Engineer: The target is a response regulator transcription factor from Micromonosporaceae, possibly just one domain of it.

Target sequence: MLTALQHEIVRMLARGASDRHIAHRLGLGLRTVQRHVSTIMQLLRVQSRFEAGVAVTRAGLLEELDAGARRSTDPTPDRPGGSGATT

Starting minibinder: SGELSKYLKNFFKLVKKDPDFLEKALRHSEILEELRKTPDDPEKQKELNKEKSEIRKWMAKKYGMKLEKKPDGNVDIVFENYKHPLLQ

Computed backbone of the complex, before any changes:
């Protein structure tokens, strides 16, 4: 499950932004961006740069280019009752 | 790292300009998933591995991409030259 911030990072990665550019644009530390990128790759279950490219393509395309399909709205609770994944 | 970002920039360039690259990249990932799901079907394994190899050869021929075996045993498909004329 990607957060709204992580979706923004995915969009910037898909456009070829460096980690430093992403950090500057979002007002985050470089290590914080690198941690988010690592977390995104884990959530997308990728084990190679090629697989990352496919996963980012699918995530970005479903969120941006799927104008008629209501986006990728996960039915899975991302925080059941306010508990779940921390930081 | 900036290396992943540079990789993705060039990957997305191909996705946007070449619908066949997009289709083959998506199919390659589907093949990897099917291979994991069908360990007990040797005929399917053989067919899937053949199609996977053909996709990899296509990418190598058209865009100069190469196979890179990672220390963890996984195989990546990488750009040999980011200034390759066919990436334009």
């Amino acid at each position: 499950m990607l957060t709204a911030l992580q979706h923004e990072i995915v969009r910037m990665l898909a456009r070829g932004a460096s980690d430093r550019h992403i950090a500057h644009r979002l007002g985050l530390g470089l290590r914080t961006v690198q941690r988010h990128v690592s977390t995104i790759m884990q959530l997308l279950r990728v084990q190679s740069r090629f697989e990352a490219g496919v996963a980012v393509t699918r995530a970005g395309l479903l969120e941006e280019l799927d104008a008629g399909a209501r986006r990728s709205t996960d039915p899975t609770p991302d925080r059941p009752g306010g508990s779940g994944a921390t930081t | 790292s900036g290396e992943l970002s540079k990789y993705l920039k060039n990957f997305f360039k191909l996705v946007k300009k070449d619908p066949d690259f997009l289709e083959k990249a998506l199919r390659h990932s589907e093949i990897l998933e099917e291979l994991r799901k069908t360990p007990d079907d040797p005929e399917k394994q053989k067919e899937l591995n053949k199609e996977k190899s053909e996709i990899r050869k296509w990418m190598a021929k058209k865009y100069g991409m190469k196979l890179e075996k990672k220390p963890d045993g996984n195989v990546d498909i990488v750009f040999e030259n980011y200034k390759h004329p066919l990436l334009q």

Analyst: Every structure and outcome here is computed, with no laboratory measurement behind it.

Engineer: Binder E54, in helix 3, has no steady contact with the target. How does E54->K fare against the starting design?

Analyst: About equally in the prediction, so the start remains the incumbent. K54 makes no steady contact either, which probably explains why reversing the charge matters so little.

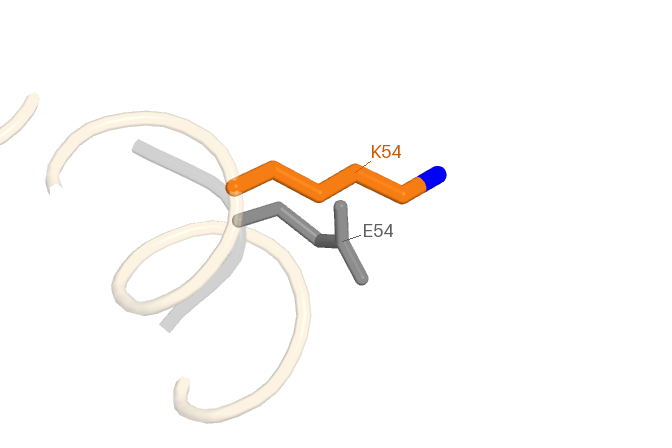
Binder substitution E54->K, with no target residue near enough to draw; close-ups show old side chains in gray, new ones in orange and target residues in blue. Dashes in these pictures mark polar contacts in a single prediction; the discussion ignores those that don't recur across predictions.

Engineer: Binder L26, in helix 2, rests against target R58. Is L26->M predicted to be an improvement?

Analyst: No, roughly equal, and it is not kept. M26 also rests against R58, so either greasy side chain seems to serve.

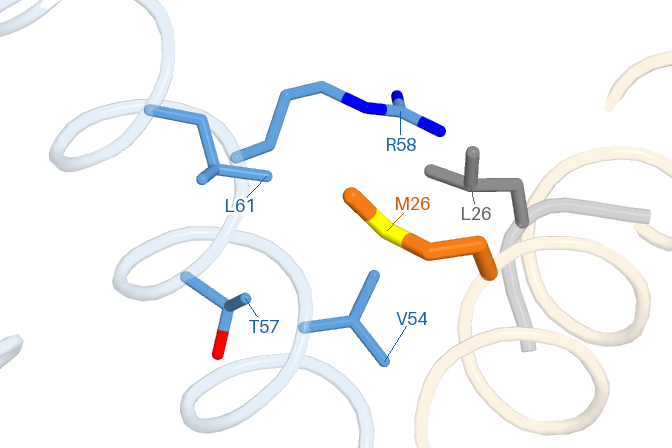
Binder L26->M with target V54, T57, R58 and L61.

Engineer: Binder F12, in helix 1, touches target A14, V56 and T57. Which way does F12->K shift affinity?

Analyst: Neither way; predicted affinity holds and F12 stays. K12 retains only A14, but binder V15 now reaches T57 and binder M65 reaches target F50. Those contacts, with lysine's long hydrocarbon stem, may offset the missing ring.

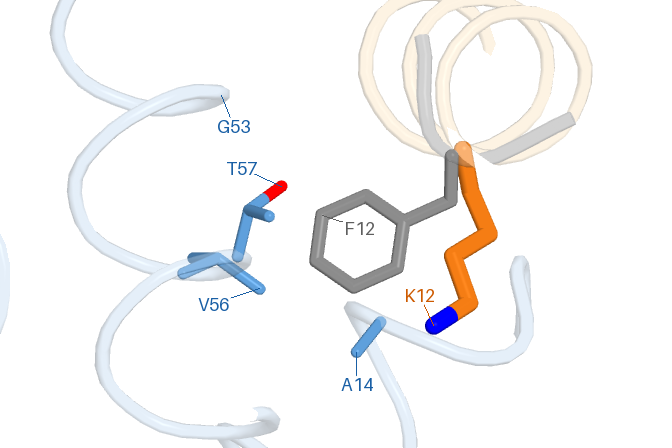
Binder F12->K with target A14, G53, V56 and T57.

Engineer: Binder K70, in strand 1, hydrogen-bonds to the backbone of target Q47. How does K70->Q compare?

Analyst: It is predicted to do about as well, and K70 stays. Q70 only grazes target Q47 and S48, so that bond appears dispensable in this design.

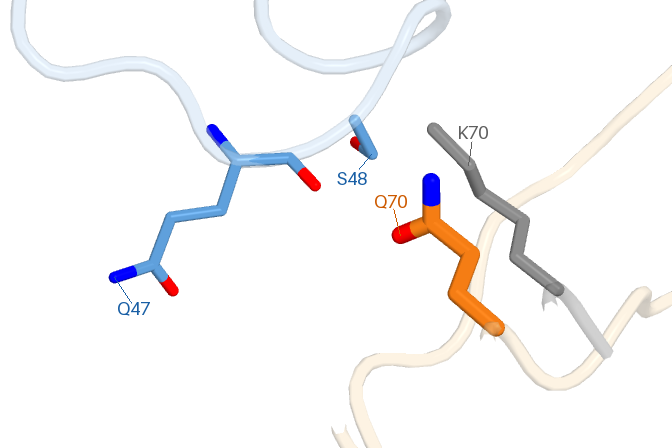
Binder K70->Q with target Q47 and S48.

Engineer: Binder Y7, in helix 1, lies against target R49 and F50. Does Y7->F improve on the incumbent?

Analyst: Yes, a predicted improvement, and it becomes the incumbent. F7 keeps both contacts, while binder E3 gains a salt bridge to R49 and binder M65 meets F50. The ring seems to be what counts, and dropping the hydroxyl may avoid burying a polar group.

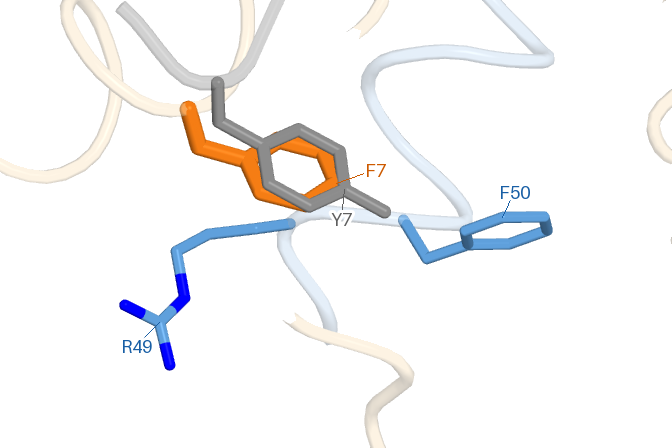
Binder Y7->F with target R49 and F50.

Engineer: Binder S29, in helix 2, touches target V54. Where does S29->Q take affinity?

Analyst: Predicted affinity is about unchanged, so S29 stays. Q29 hydrogen-bonds to target E51 and also touches V54 and R58, and binder R36 forms a salt bridge with E51. Such polar contacts may merely repay the cost of displacing water.

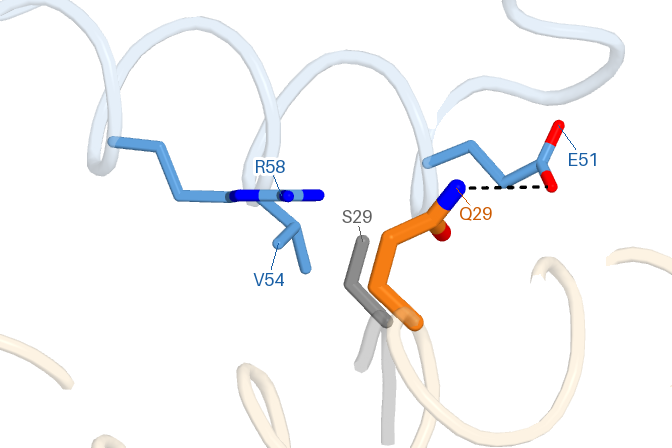
Binder S29->Q with target E51, V54 and R58.

Engineer: Binder L8, in helix 1, sits against target L13. How does L8->M fare?

Analyst: Worse in the prediction, so it is dropped. M8 contacts target A52, G53 and V56 instead of L13, and binder K70 loses its backbone bond. Branched leucine probably fits this hydrophobic spot better than flexible methionine.

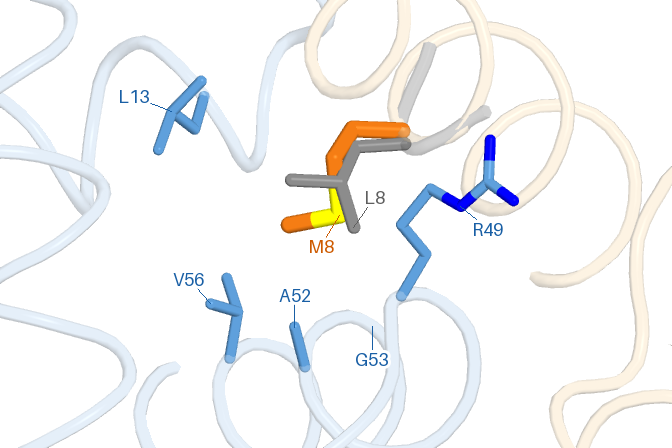
Binder L8->M with target L13, R49, A52, G53 and V56.

Engineer: Binder S5, in helix 1, hydrogen-bonds to the backbone of target A17. Is S5->Q an improvement?

Analyst: No, a predicted step backward, and it is discarded. Q5 lies against target D19 instead, while binder K9 loses target G16 and binder K70 loses its bond to Q47. The longer side chain may hold the helix away from the target's loop.

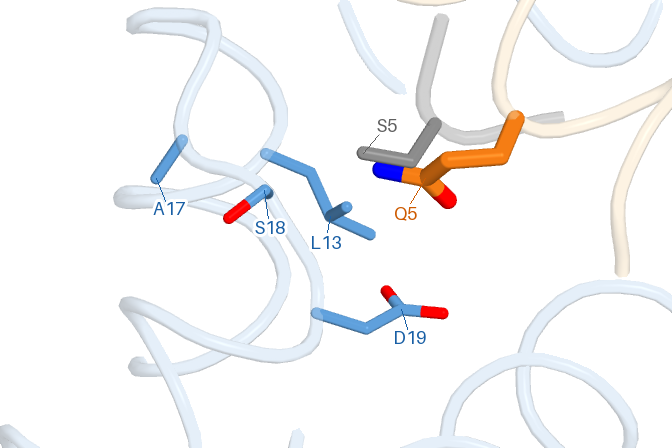
Binder S5->Q with target L13, A17, S18 and D19.

Engineer: In the incumbent, binder F12 covers target L13, A14, G53, V56 and T57. Which way does F12->D move affinity?

Analyst: Downward; predicted affinity drops, so F12 stays. D12 hardly reaches even A14. Unlike lysine, tolerated in the earlier background, aspartate has almost no hydrocarbon stem, and probably leaves a charge beside a largely nonpolar patch.

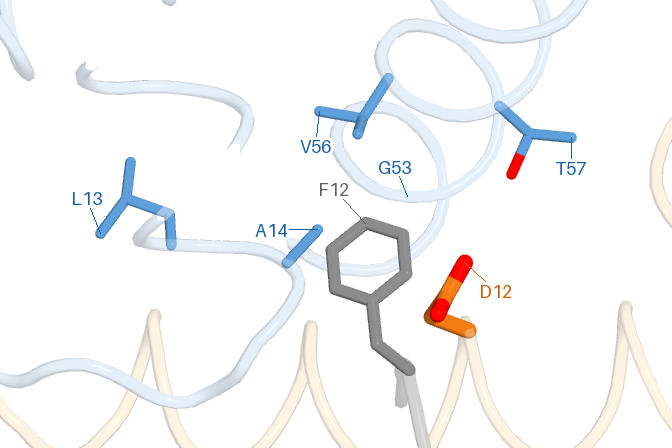
Binder F12->D with target L13, A14, G53, V56 and T57.

Engineer: Binder D76, in strand 2, touches target S48 and R49, hydrogen-bonds to the backbone of R49 and F50, and forms a salt bridge with R49. How does D76->P fare?

Analyst: Far worse in the prediction, and it is rejected. P76 merely brushes S48. Proline has no carboxylate to accept those bonds or pair with arginine, and it may also distort the strand.

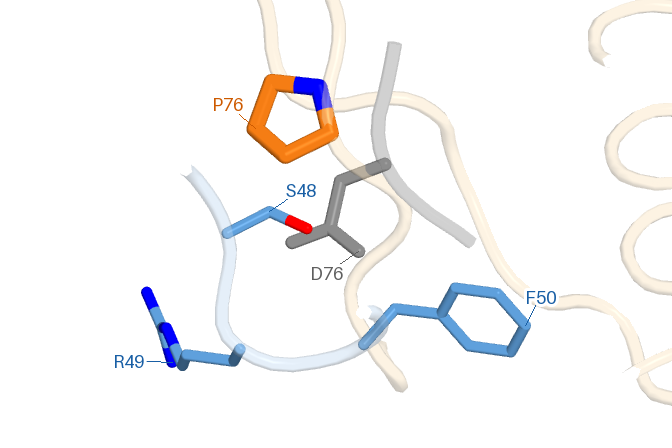
Binder D76->P with target S48, R49 and F50.

Engineer: Back to binder S5 and its bond to the backbone of target A17. Does S5->R beat the incumbent?

Analyst: No, it is predicted to be worse and is set aside. R5 makes a salt bridge with target D19, but the A17 bond goes and binder K9 again loses G16. As with glutamine, bulk seems to cost more than the new contact returns.

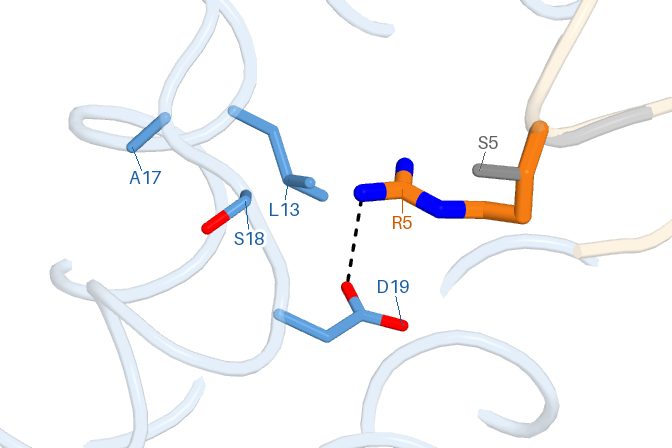
Binder S5->R, with the old binder laid onto the new pose, beside target L13, A17, S18 and D19.

Engineer: Binder N74, in strand 2, hydrogen-bonds to target Q47. What does N74->T do to affinity?

Analyst: Predicted affinity rises, and the incumbent now carries F7 and T74. T74 rests against Q47 without the hydrogen bond. Elsewhere, binder S5 gains target L13 and G16, and binder K9 reaches target R15. Threonine's branched side chain favors strands, so it may steady this one and help the binder settle.

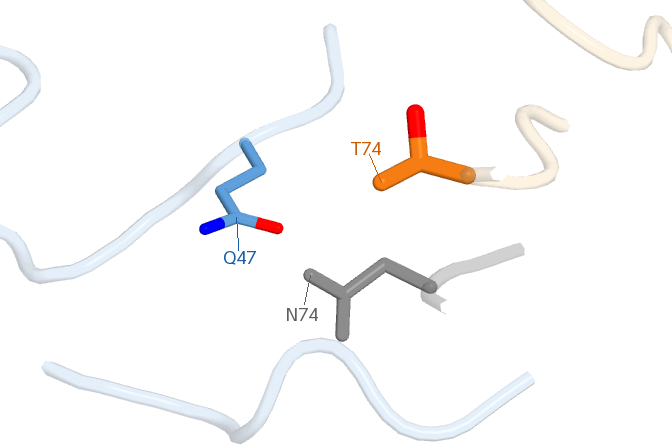
Binder N74->T with target Q47.

Engineer: Binder E68, in strand 1, forms a salt bridge with target R49. How does E68->G compare?

Analyst: It fares far worse in the prediction, so E68 stays. G68 has no steady contact, binder T74 loses Q47, and binder S5 loses L13 and G16. Removing one of R49's acidic partners probably hurts, and glycine may also loosen the strand.

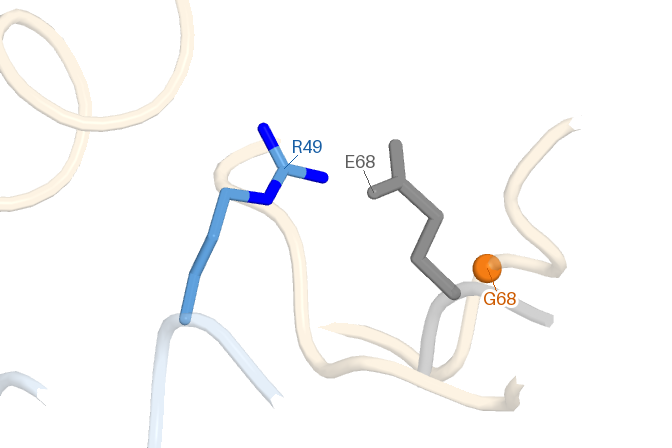
Binder E68->G with target R49.

Engineer: Binder K70 still bonds to the backbone of target Q47. Is K70->T an improvement?

Analyst: No, a predicted setback, and K70 stays. T70 scarcely touches Q47, while binder S5 loses L13 and binder K9 loses R15. Glutamine gave up the same bond without penalty, so that loss alone is an incomplete explanation. Threonine's shorter reach or the changed background may matter.

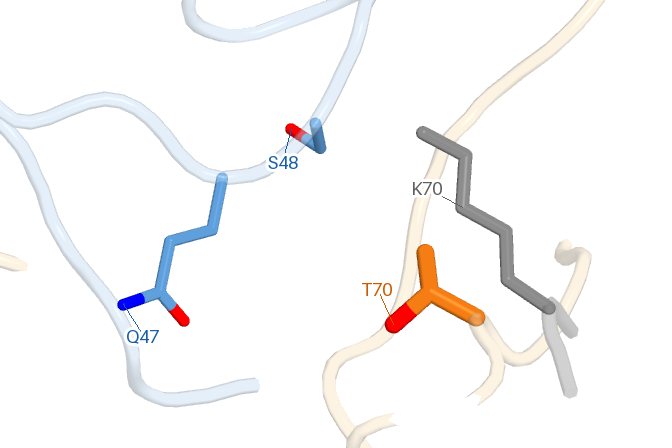
Binder K70->T with target Q47 and S48.

Engineer: Binder D76 still touches target S48, pairs with R49 and bonds to the backbone of R49 and F50. Which way does D76->W shift affinity?

Analyst: Sharply downward in the prediction, and it is rejected. No reliable bound arrangement emerges, so there are no new contacts to describe. Tryptophan, like proline, lacks the carboxylate, and it is probably too large here.

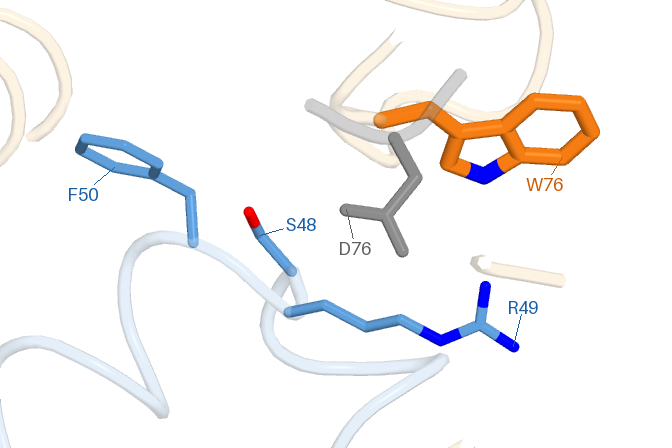
Binder D76->W with target S48, R49 and F50.

Engineer: Binder S5 now touches target L13 and G16 as well as bonding to the A17 backbone. How does S5->G fare?

Analyst: Better in the prediction, and it joins F7 and T74 in the incumbent. G5 only skims those three residues, so contacts alone don't explain the gain. Since glutamine and arginine both did worse than serine, I infer that clearance beside this loop matters more than the hydrogen bond.

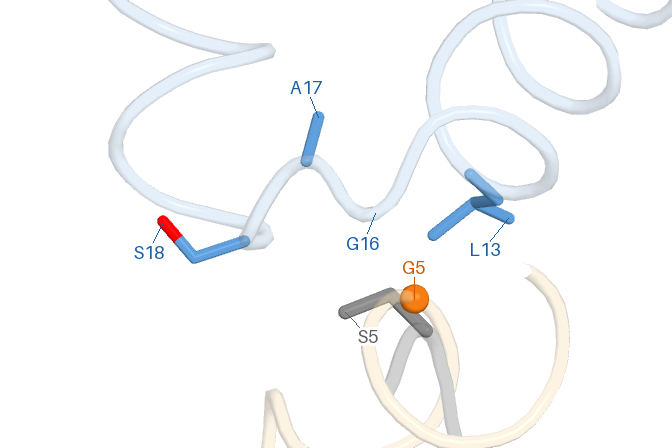
Binder S5->G with target L13, G16, A17 and S18.

Engineer: In this incumbent, binder S29 hydrogen-bonds to target E51 and touches V54. Does S29->Q improve on it?

Analyst: No, the prediction is again roughly equal, and S29 stays. Q29 keeps both partners and adds R58, but serine apparently already does enough.

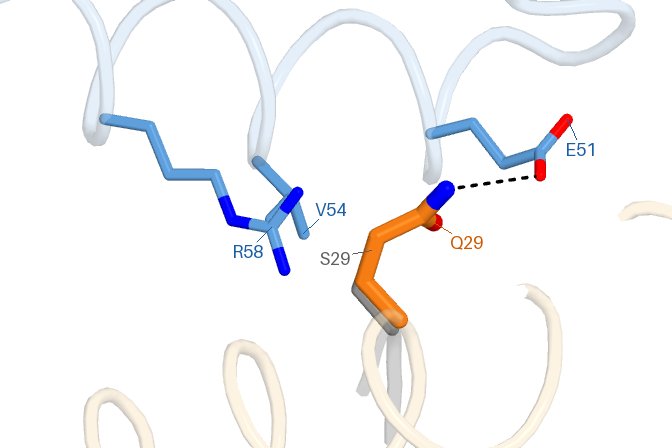
Binder S29->Q with target E51, V54 and R58.

Engineer: Which design is best overall?

Analyst: The one with S5->G + Y7->F + N74->T. It is predicted to be far better than the start, with a confidently modelled interface.

Final sequence: SGELGKFLKNFFKLVKKDPDFLEKALRHSEILEELRKTPDDPEKQKELNKEKSEIRKWMAKKYGMKLEKKPDGTVDIVFENYKHPLLQ

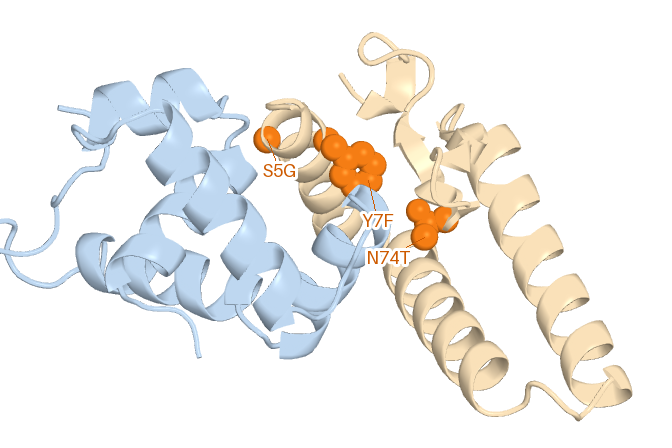
The whole final complex, with the target in pale blue, the binder in pale orange and side chains that differ from the start as orange spheres.

Engineer: What does this target want from a binder?

Analyst: The predictions favor acidic partners for target R49: binder E68, and D76, which also bonds to the target backbone. Every replacement tried at those positions brings a large predicted loss.

They also favor a hydrophobic surround for target F50, supplied by binder F7, F11, A25, M59, M65 and I77, though only position 7 is varied here. Binder L8 suits target L13, and F12 covers the patch around target A14, G53 and V56. Glycine is preferred at binder position 5, beside the target's G16 and A17, and threonine at 74, beside target Q47. Binder positions 26, 29 and 54 tolerate the substitutions tried.

The predictions disfavor long side chains at binder position 5, methionine at 8, aspartate at 12 and threonine at 70. An added hydrogen bond or salt bridge does not by itself promise a gain.